Designing a Nanobody Against a Histidine Phosphatase Family Protein

The target is a histidine phosphatase family protein.

Target sequence: MIVWRVGHGSALDSGFPSGPYTCTGMPEASVSRLWGMASDHSNLTHPSPYADPALRSIAAHERCGFDSREALNNWFDGWAEALDEADFEVWSYTVPDWAARVGAHGQVVFSSHEAVELSRHKFTLEQAALFA

Starting nanobody, numbered sequentially along the chain: QVQLVESGGGLVQPGRSLRLSCAASGYTISNAWTAWYRQAPGKQRELVASIMTETLIKYADSVKGRFTISRDNGKNTVYLQMNSLKPEDTAVYYCNVNLLEYWGQGTQVTVSS

A model of the two together, with the target as the first chain:
């Protein structure tokens, strides 16, 4: 299956592109904006994958993503500029079906060990294309 | 391999205090979203307190003034100091890092006479 995820352009988390909820090594202006995003995403309008019976018990080598670009865009709606300024990009991966679980609202939990990079795109360019 | 281990839960009387700890290994938690959540039986998991930096901290309204989140980066550990405990604070408390991805197994807090 194809999995879509926001990942840093160069920073790694255990050998895999870092997710957008860590700010290690980022400028202070970016830390404050990404804190605002994380705080917004900690509410019920952004349901945790841990609350989904299909996704929960997430292992240390597993990562969260989405089964479509639209689901990713909906999750990060309003935050593309903040993510772009912090050097985050939209990544896609090919993941074997046995190494991924699909939950509600297009959320996916997948093995980072089995993920093969398919593409990556700048947030600003990709978002403009979607709204054009 | 990332592990989060919560400790410090237990049975206490109303008005007493507990301090929860979450020790992280395999991941440096400084400047990452780090939070305590809780879940009571039959209820949804709720955010209790979150920290990203020493100045970027948030609390649920129900715990403001009673609970304090803190982090010791040298020990790679996050804490929840819980004062003036009430029966409605009874829940399993979970440590979370990176919002979605790293979760502890939980520690039970029971506030009962």
């Amino acid at each position: 299956m194809i999995v879509w995820r926001v990942g840093h352009g160069s920073a790694l988390d255990s050998g895999f592109p870092s997710g957008p909820y860590t700010c290690t090594g980022m400028p202070e202006a970016s830390v404050s904006r990404l804190w605002g995003m994380a705080s917004d995403h900690s509410n019920l309008t952004h349901p945790s994958p841990y609350a989904d019976p299909a996704l929960r018990s997430i292992a240390a080598h597993e990562r969260c993503g989405f089964d479509s670009r639209e689901a990713l865009n909906n999750w990060f709606d309003g935050w593309a500029e903040a993510l772009d300024e912090a050097d985050f990009e939209v990544w896609s991966y090919t993941v074997p079906d046995w190494a991924a679980r699909v939950g509600a609202h297009g959320q996916v939990v997948f093995s980072s060990h089995e993920a093969v990079e398919l593409s990556r795109h700048k947030f600003t360019l990709e978002q403009a294309a979607l709204f054009a | 391999q990332v592990q989060l281990v919560e400790s410090g839960g237990g049975l206490v009387q109303p008005g007493r205090s507990l301090r929860l700890s979450c020790a992280a290994s395999g991941y440096t938690i400084s400047n990452a979203w780090t939070a305590w959540y809780r879940q009571a039986p039959g209820k949804q998991r709720e955010l209790v307190a979150s920290i990203m930096t020493e100045t970027l901290i948030k609390y649920a309204d129900s715990v403001k003034g009673r609970f304090t989140i803190s982090r010791d980066n040298g020990k790679n550990t996050v804490y929840l100091q819980m004062n003036s405990l009430k029966p409605e604070d009874t829940a399993v408390y979970y440590c979370n890092v990176n919002l979605l991805e790293y979760w502890g197994q939980g520690t039970q807090v029971t506030v009962s006479s």

All structures and mutation effects described here are computed predictions, not measurements.

Round 1. The starting nanobody, our first template, receives L100→Y and Y102→G in CDR3. L100 rests against target Y21, P49, C64 and W75, while Y102 hydrogen-bonds to target D13 and R63 and touches A60. Should both mutations be made, recognition of the target is predicted to deteriorate sharply. No reliable binding mode emerges. Crowding at 100 or the lost side chain at 102 could be responsible, and neither mutation is kept.

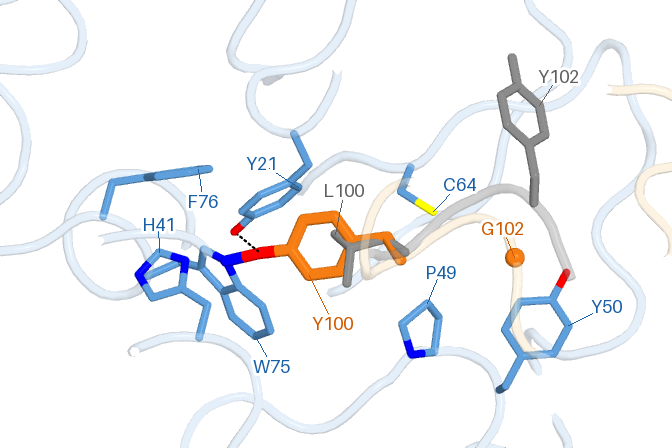
L100→Y and Y102→G near target Y21, P49, C64 and W75, with old side chains gray, new ones orange and target residues blue. Each close-up shows one of several predicted models, with close polar atoms joined by dashes; the description keeps to bonds found in a majority of the models.

Round 2. I51→P alters a CDR2 residue that grazes target W35, and L99→R replaces a CDR3 leucine lying against target Y21, H41 and S42. In our computational screen, the pair is predicted to weaken binding greatly. The nanobody cannot be placed with confidence. Proline may distort the strand, or arginine may bury an unpaired charge. The template stands.

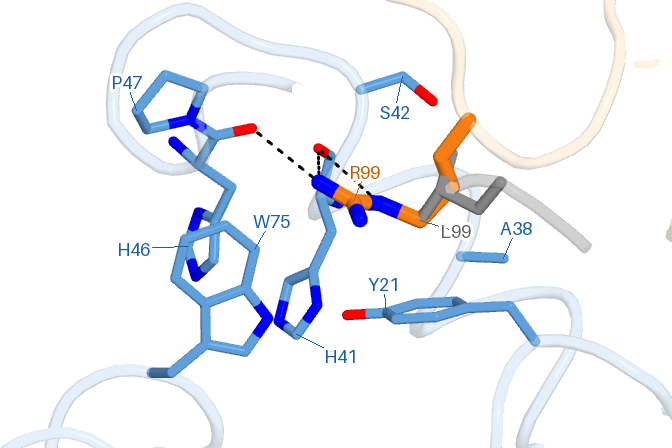
L99→R beside target Y21, H41 and S42.

Round 3. S50→K lengthens a small CDR2 residue that sits against target W35. Relative to the template, this makes the nanobody a far poorer predicted binder. Its placement becomes uncertain, probably because a long, charged chain cannot fit where serine does. Serine stays.

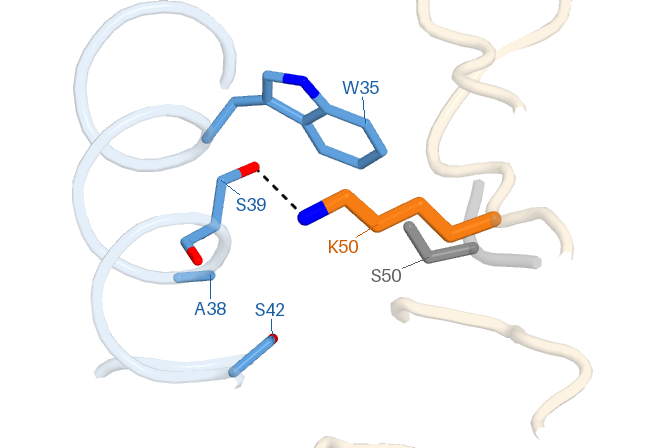
S50→K near target W35, A38 and S39.

Round 4. Y27→H changes a CDR1 ring that leans on target D13. With this mutation, recognition is expected to improve. Histidine only brushes D13, and the nanobody's Y102 now packs against that aspartate. The smaller ring may leave CDR3 more room to settle. This variant becomes the template.

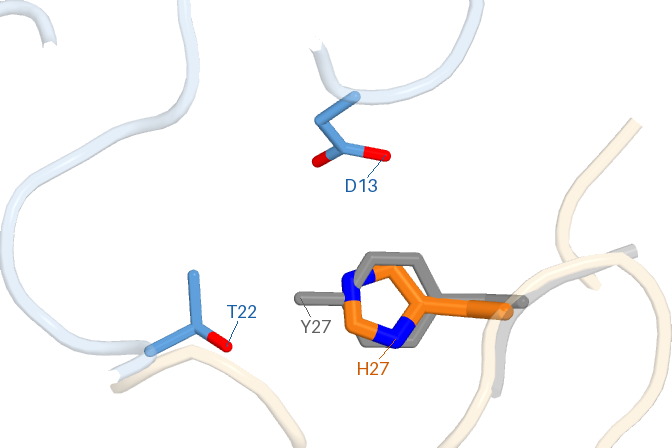
Y27→H near target D13 and T22.

Round 5. N31→E alters a CDR1 residue that forms backbone hydrogen bonds with target T22 and C23. The screen predicts much weaker binding, and no dependable complex results. Glutamate could in principle keep the backbone pairing, so its negative charge is the likelier problem. The mutation is dropped.

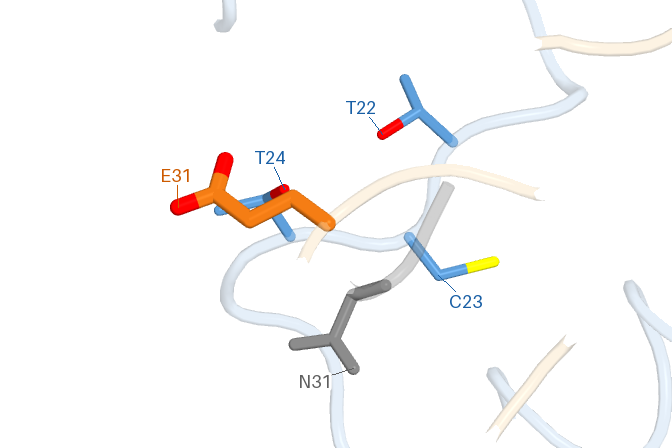
N31→E laid onto the template's pose, beside target T22, C23 and T24.

Round 6. I57→P, at a CDR2 position in marginal contact with target W35, accompanies L100→Q, in the pocket formed by target Y21, P49, C64 and W75. Compared with the template, the double mutant is modelled as a much poorer binder. Proline still skims W35, but glutamine loses C64, and the nanobody's Y102 stops packing on target D13. A strained backbone or a buried polar group could explain this. Neither mutation is retained.

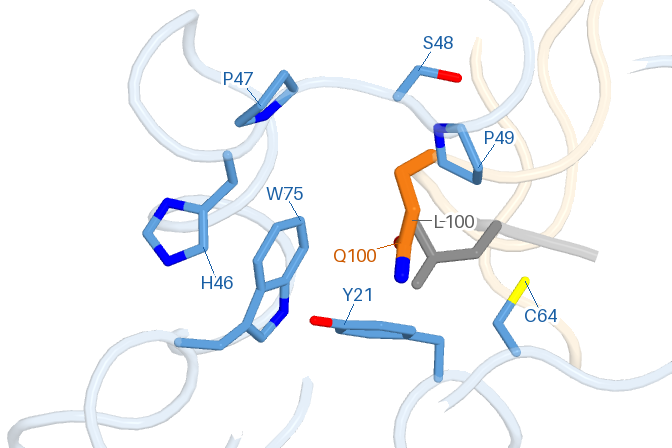
L100→Q among target Y21, P49, C64 and W75.

Round 7. N98→I and Y102→W both fall in CDR3. N98 lightly touches target D13, Y21 and T22, while Y102 packs on D13 and hydrogen-bonds to it and to target R63. Should both be introduced, predicted recognition deteriorates severely. No convincing arrangement is found. Each mutation removes a polar group near charged target residues, but their effects cannot be separated. The template is unchanged.

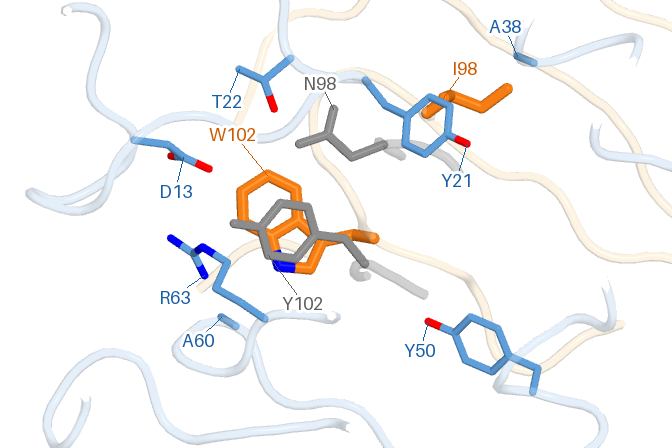
N98→I and Y102→W near target D13, Y21, T22 and R63.

Round 8. L99→I swaps the leucine against target Y21, H41 and S42 for its isomer. In the screen, this is predicted to weaken binding markedly. Isoleucine keeps Y21 but trades H41 and S42 for A38. Nearby, the nanobody's E101 loses its packing on target R63 and its hydrogen bond to the C64 backbone, and Y102 no longer packs on target D13. Branching closer to the backbone probably shifts the loop, so leucine remains.

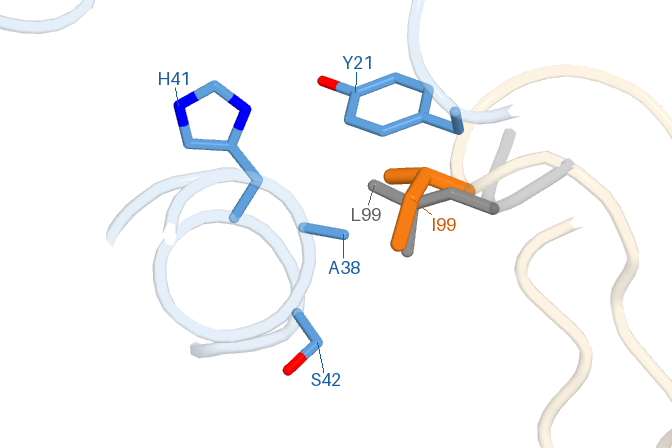
L99→I among target Y21, A38, H41 and S42.

Round 9. L100→Q is now tested alone, at the site lined by target Y21, P49, C64 and W75. Relative to the template, it gives a far poorer predicted binder. Glutamine reaches the same residues, and the nanobody's V2 meets target A60, but E101 lets go of target C64 and Y102 loses its packing on target D13. An amide apparently suits this hydrophobic pocket badly even when it fits. The mutation is discarded.

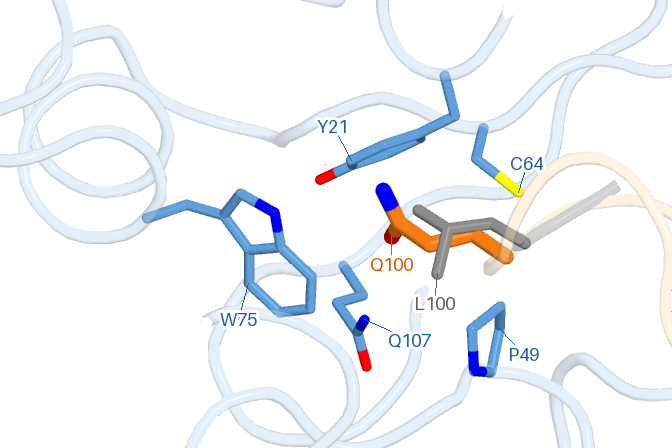
L100→Q beside target Y21, P49, C64 and W75.

Round 10. Y102→K replaces the tyrosine that packs on target D13 and hydrogen-bonds to both D13 and R63. If it is made, recognition is expected to deteriorate greatly. The modelled complex becomes unreliable. Lysine might pair with D13, but it would repel R63, whereas a tyrosine hydroxyl can both donate and accept hydrogen bonds. Tyrosine stays.

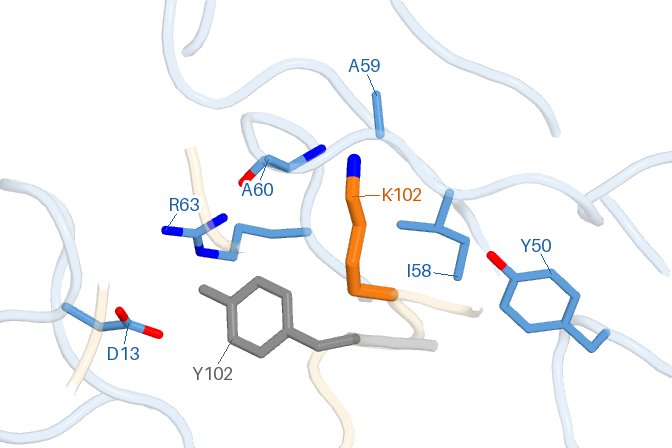
Y102→K laid onto the template's pose, near target D13, A60 and R63.

Round 11. W33→Y in CDR1 is combined with L56→K in CDR2. W33 pairs backbone to backbone with target Y21 and lies against Y21, W35, A38 and S42, while L56 touches target V31 and W35. Our screen predicts that the pair strengthens binding. Y33 keeps the backbone bond and the packing on W35 and A38. K56 forms a salt bridge with target E28, hydrogen-bonds to S32 and still lies along W35. Elsewhere, the nanobody's N31 packs on target C23 and N98 bonds to target T22, although Y102 loses its bond to target R63. The new charge pair is a plausible cause, but neither mutation is tested alone. Both enter the template.

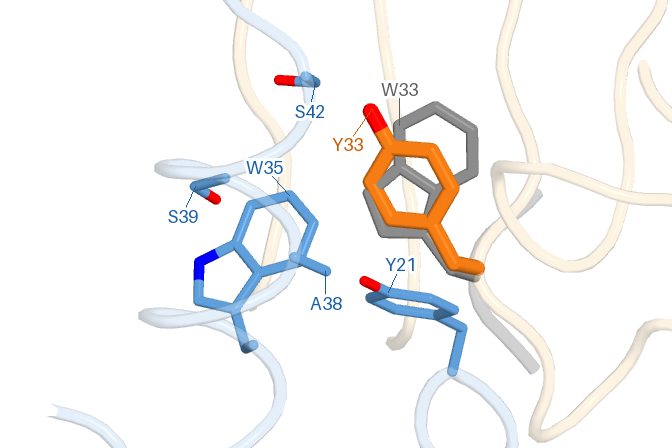
W33→Y beside target Y21, W35, A38 and S42.

Round 12. N31→Y enlarges the CDR1 residue that pairs with the backbone of target C23 and packs on C23 and T24. Against the template, the variant is a better predicted binder. Tyrosine preserves these contacts and reaches target V31, and the nanobody's Y102 regains its bond to target R63. A neutral ring seems to suit this largely nonpolar patch, which suggests that the trouble with glutamate was charge rather than size. The mutation is carried forward.

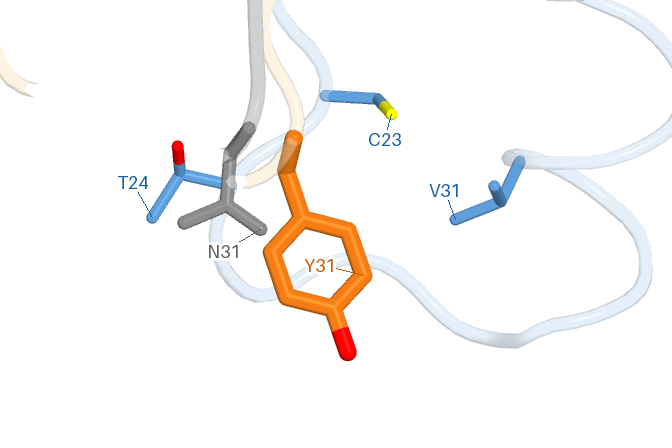
N31→Y against target C23, T24 and V31.

Round 13. M52→F replaces a CDR2 methionine touching target C23 and W35. E101→G removes a CDR3 glutamate that, despite lying near acidic target D13, forms a salt bridge with R5, packs on R63 and C64 and bonds to the C64 backbone. Should both be made, predicted recognition falls steeply. Phenylalanine adds contacts with target Y21, T22, V31 and L34, but glycine merely grazes target I58. Losing the glutamate's interactions may outweigh the extra packing, though the ring could also crowd its site. Both mutations are set aside.

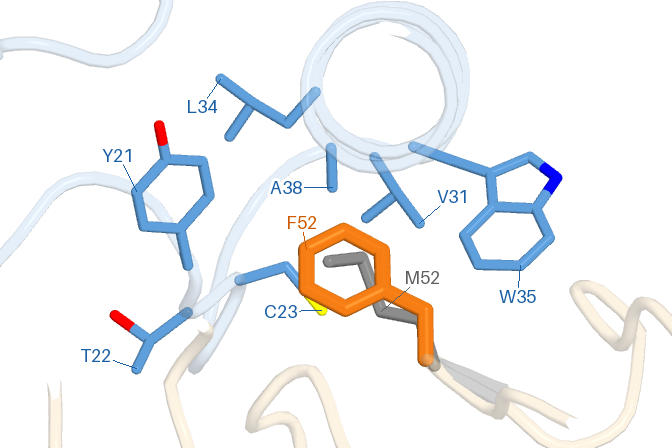
M52→F among target Y21, T22, C23, V31, L34 and W35.

Round 14. S30→K changes a CDR1 residue with a backbone hydrogen bond to target T24, and I57→P again alters the residue skimming target W35. The screen predicts a large loss of binding. Neither new residue holds a stable contact. The nanobody's K58 gains a bond to target S39, but S50 leaves target W35 and K56 loses its salt bridge to target E28. These shifts suggest that proline distorts CDR2, although lysine may contribute. The template stands.

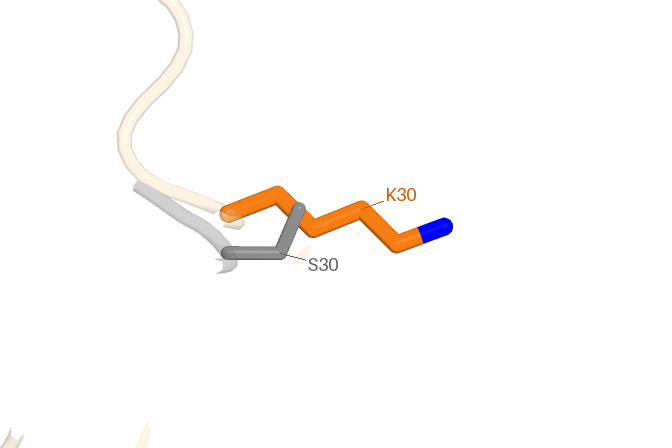
S30→K, with no target residue close enough to be drawn.

Round 15. I51→L alters a CDR2 residue at the edge of target W35, and K56→G removes the lysine engaging target E28, S32 and W35. Relative to the template, the result is a much poorer predicted binder. Both new residues only brush W35. The nanobody's S30 and N98 also lose their bonds to target T24 and T22, and framework R45 leaves target Y50. Loss of the lysine is the likelier cause, though it is not isolated. Neither mutation is kept.

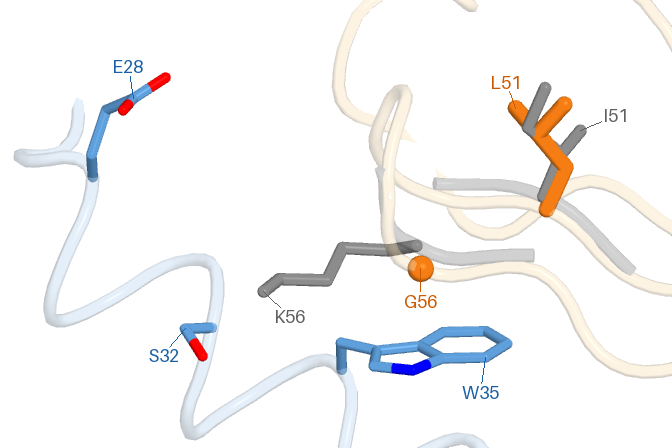
K56→G and I51→L near target E28, S32 and W35.

Round 16. Y33→D replaces the CDR1 ring lying against target Y21, W35 and A38. With this mutation, recognition is predicted to deteriorate drastically, and no credible complex forms. Tryptophan and tyrosine both cover this hydrophobic surface, whereas aspartate probably leaves a gap and buries a charge. Tyrosine remains.

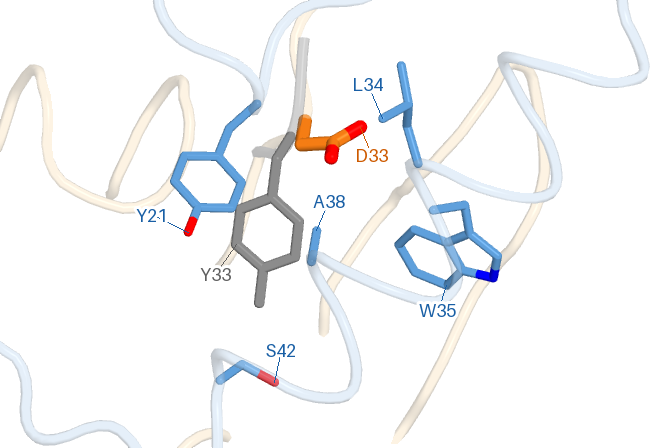
Y33→D laid onto the template's pose, near target Y21, W35 and A38.

Round 17. L99→I is tried in the current template, where leucine still touches target Y21, H41 and S42. In our screen it is predicted to weaken binding, though less severely than before. Isoleucine again exchanges H41 and S42 for A38. The nanobody's Y33 gains a bond to target S42 and W103 touches target S48, but E101 loses its packing on target C64 and Y102 its bond to target R63. Side-chain shape again seems to matter, and leucine is retained.

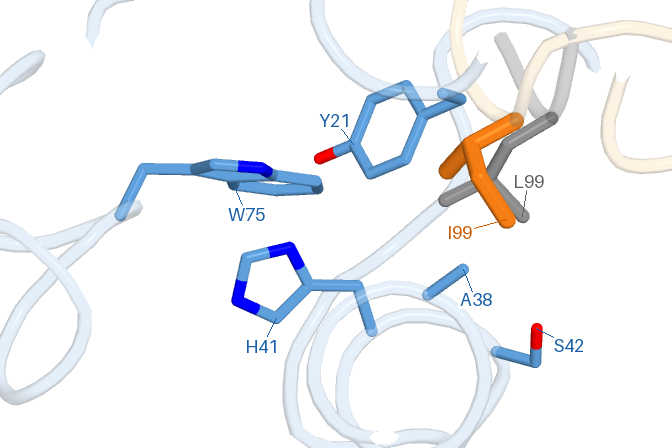
L99→I beside target Y21, A38, H41 and S42.

The best design is the template from round 12, carrying Y27→H, N31→Y, W33→Y and L56→K. Its interface is modelled with confidence, and it is predicted to bind far better than the starting nanobody.

Final sequence: QVQLVESGGGLVQPGRSLRLSCAASGHTISYAYTAWYRQAPGKQRELVASIMTETKIKYADSVKGRFTISRDNGKNTVYLQMNSLKPEDTAVYYCNVNLLEYWGQGTQVTVSS

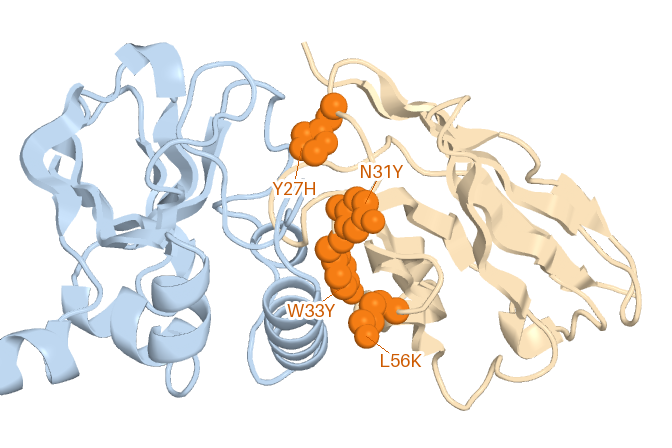
The final complex, with the target pale blue, the nanobody pale orange and side chains that differ from the start as orange spheres.

The predictions favor a CDR3 with leucine at 99, against target Y21, H41 and S42, and leucine at 100, in the hydrophobic pocket of target Y21, P49, C64 and W75. Beside them, tyrosine at 102 bridges target D13 and R63. Glutamate at 101 pairs with target R5 and appears worth keeping, though it is never mutated alone.

In CDR1, they favor histidine over tyrosine at 27, and neutral aromatic rings at 31 and 33, where the backbone pairs with target C23 and Y21. In CDR2, the preferred design surrounds target W35 with a small serine at 50, methionine at 52 and lysines at 56 and 58, with K56 reaching target E28 and S32.

The predictions argue against acidic residues at nanobody positions 31 and 33, lysine at 50 or 102, isoleucine at 99 and glutamine at 100. Prolines in CDR2 and glycines in place of contacting side chains also fare badly, although these appear only alongside other mutations.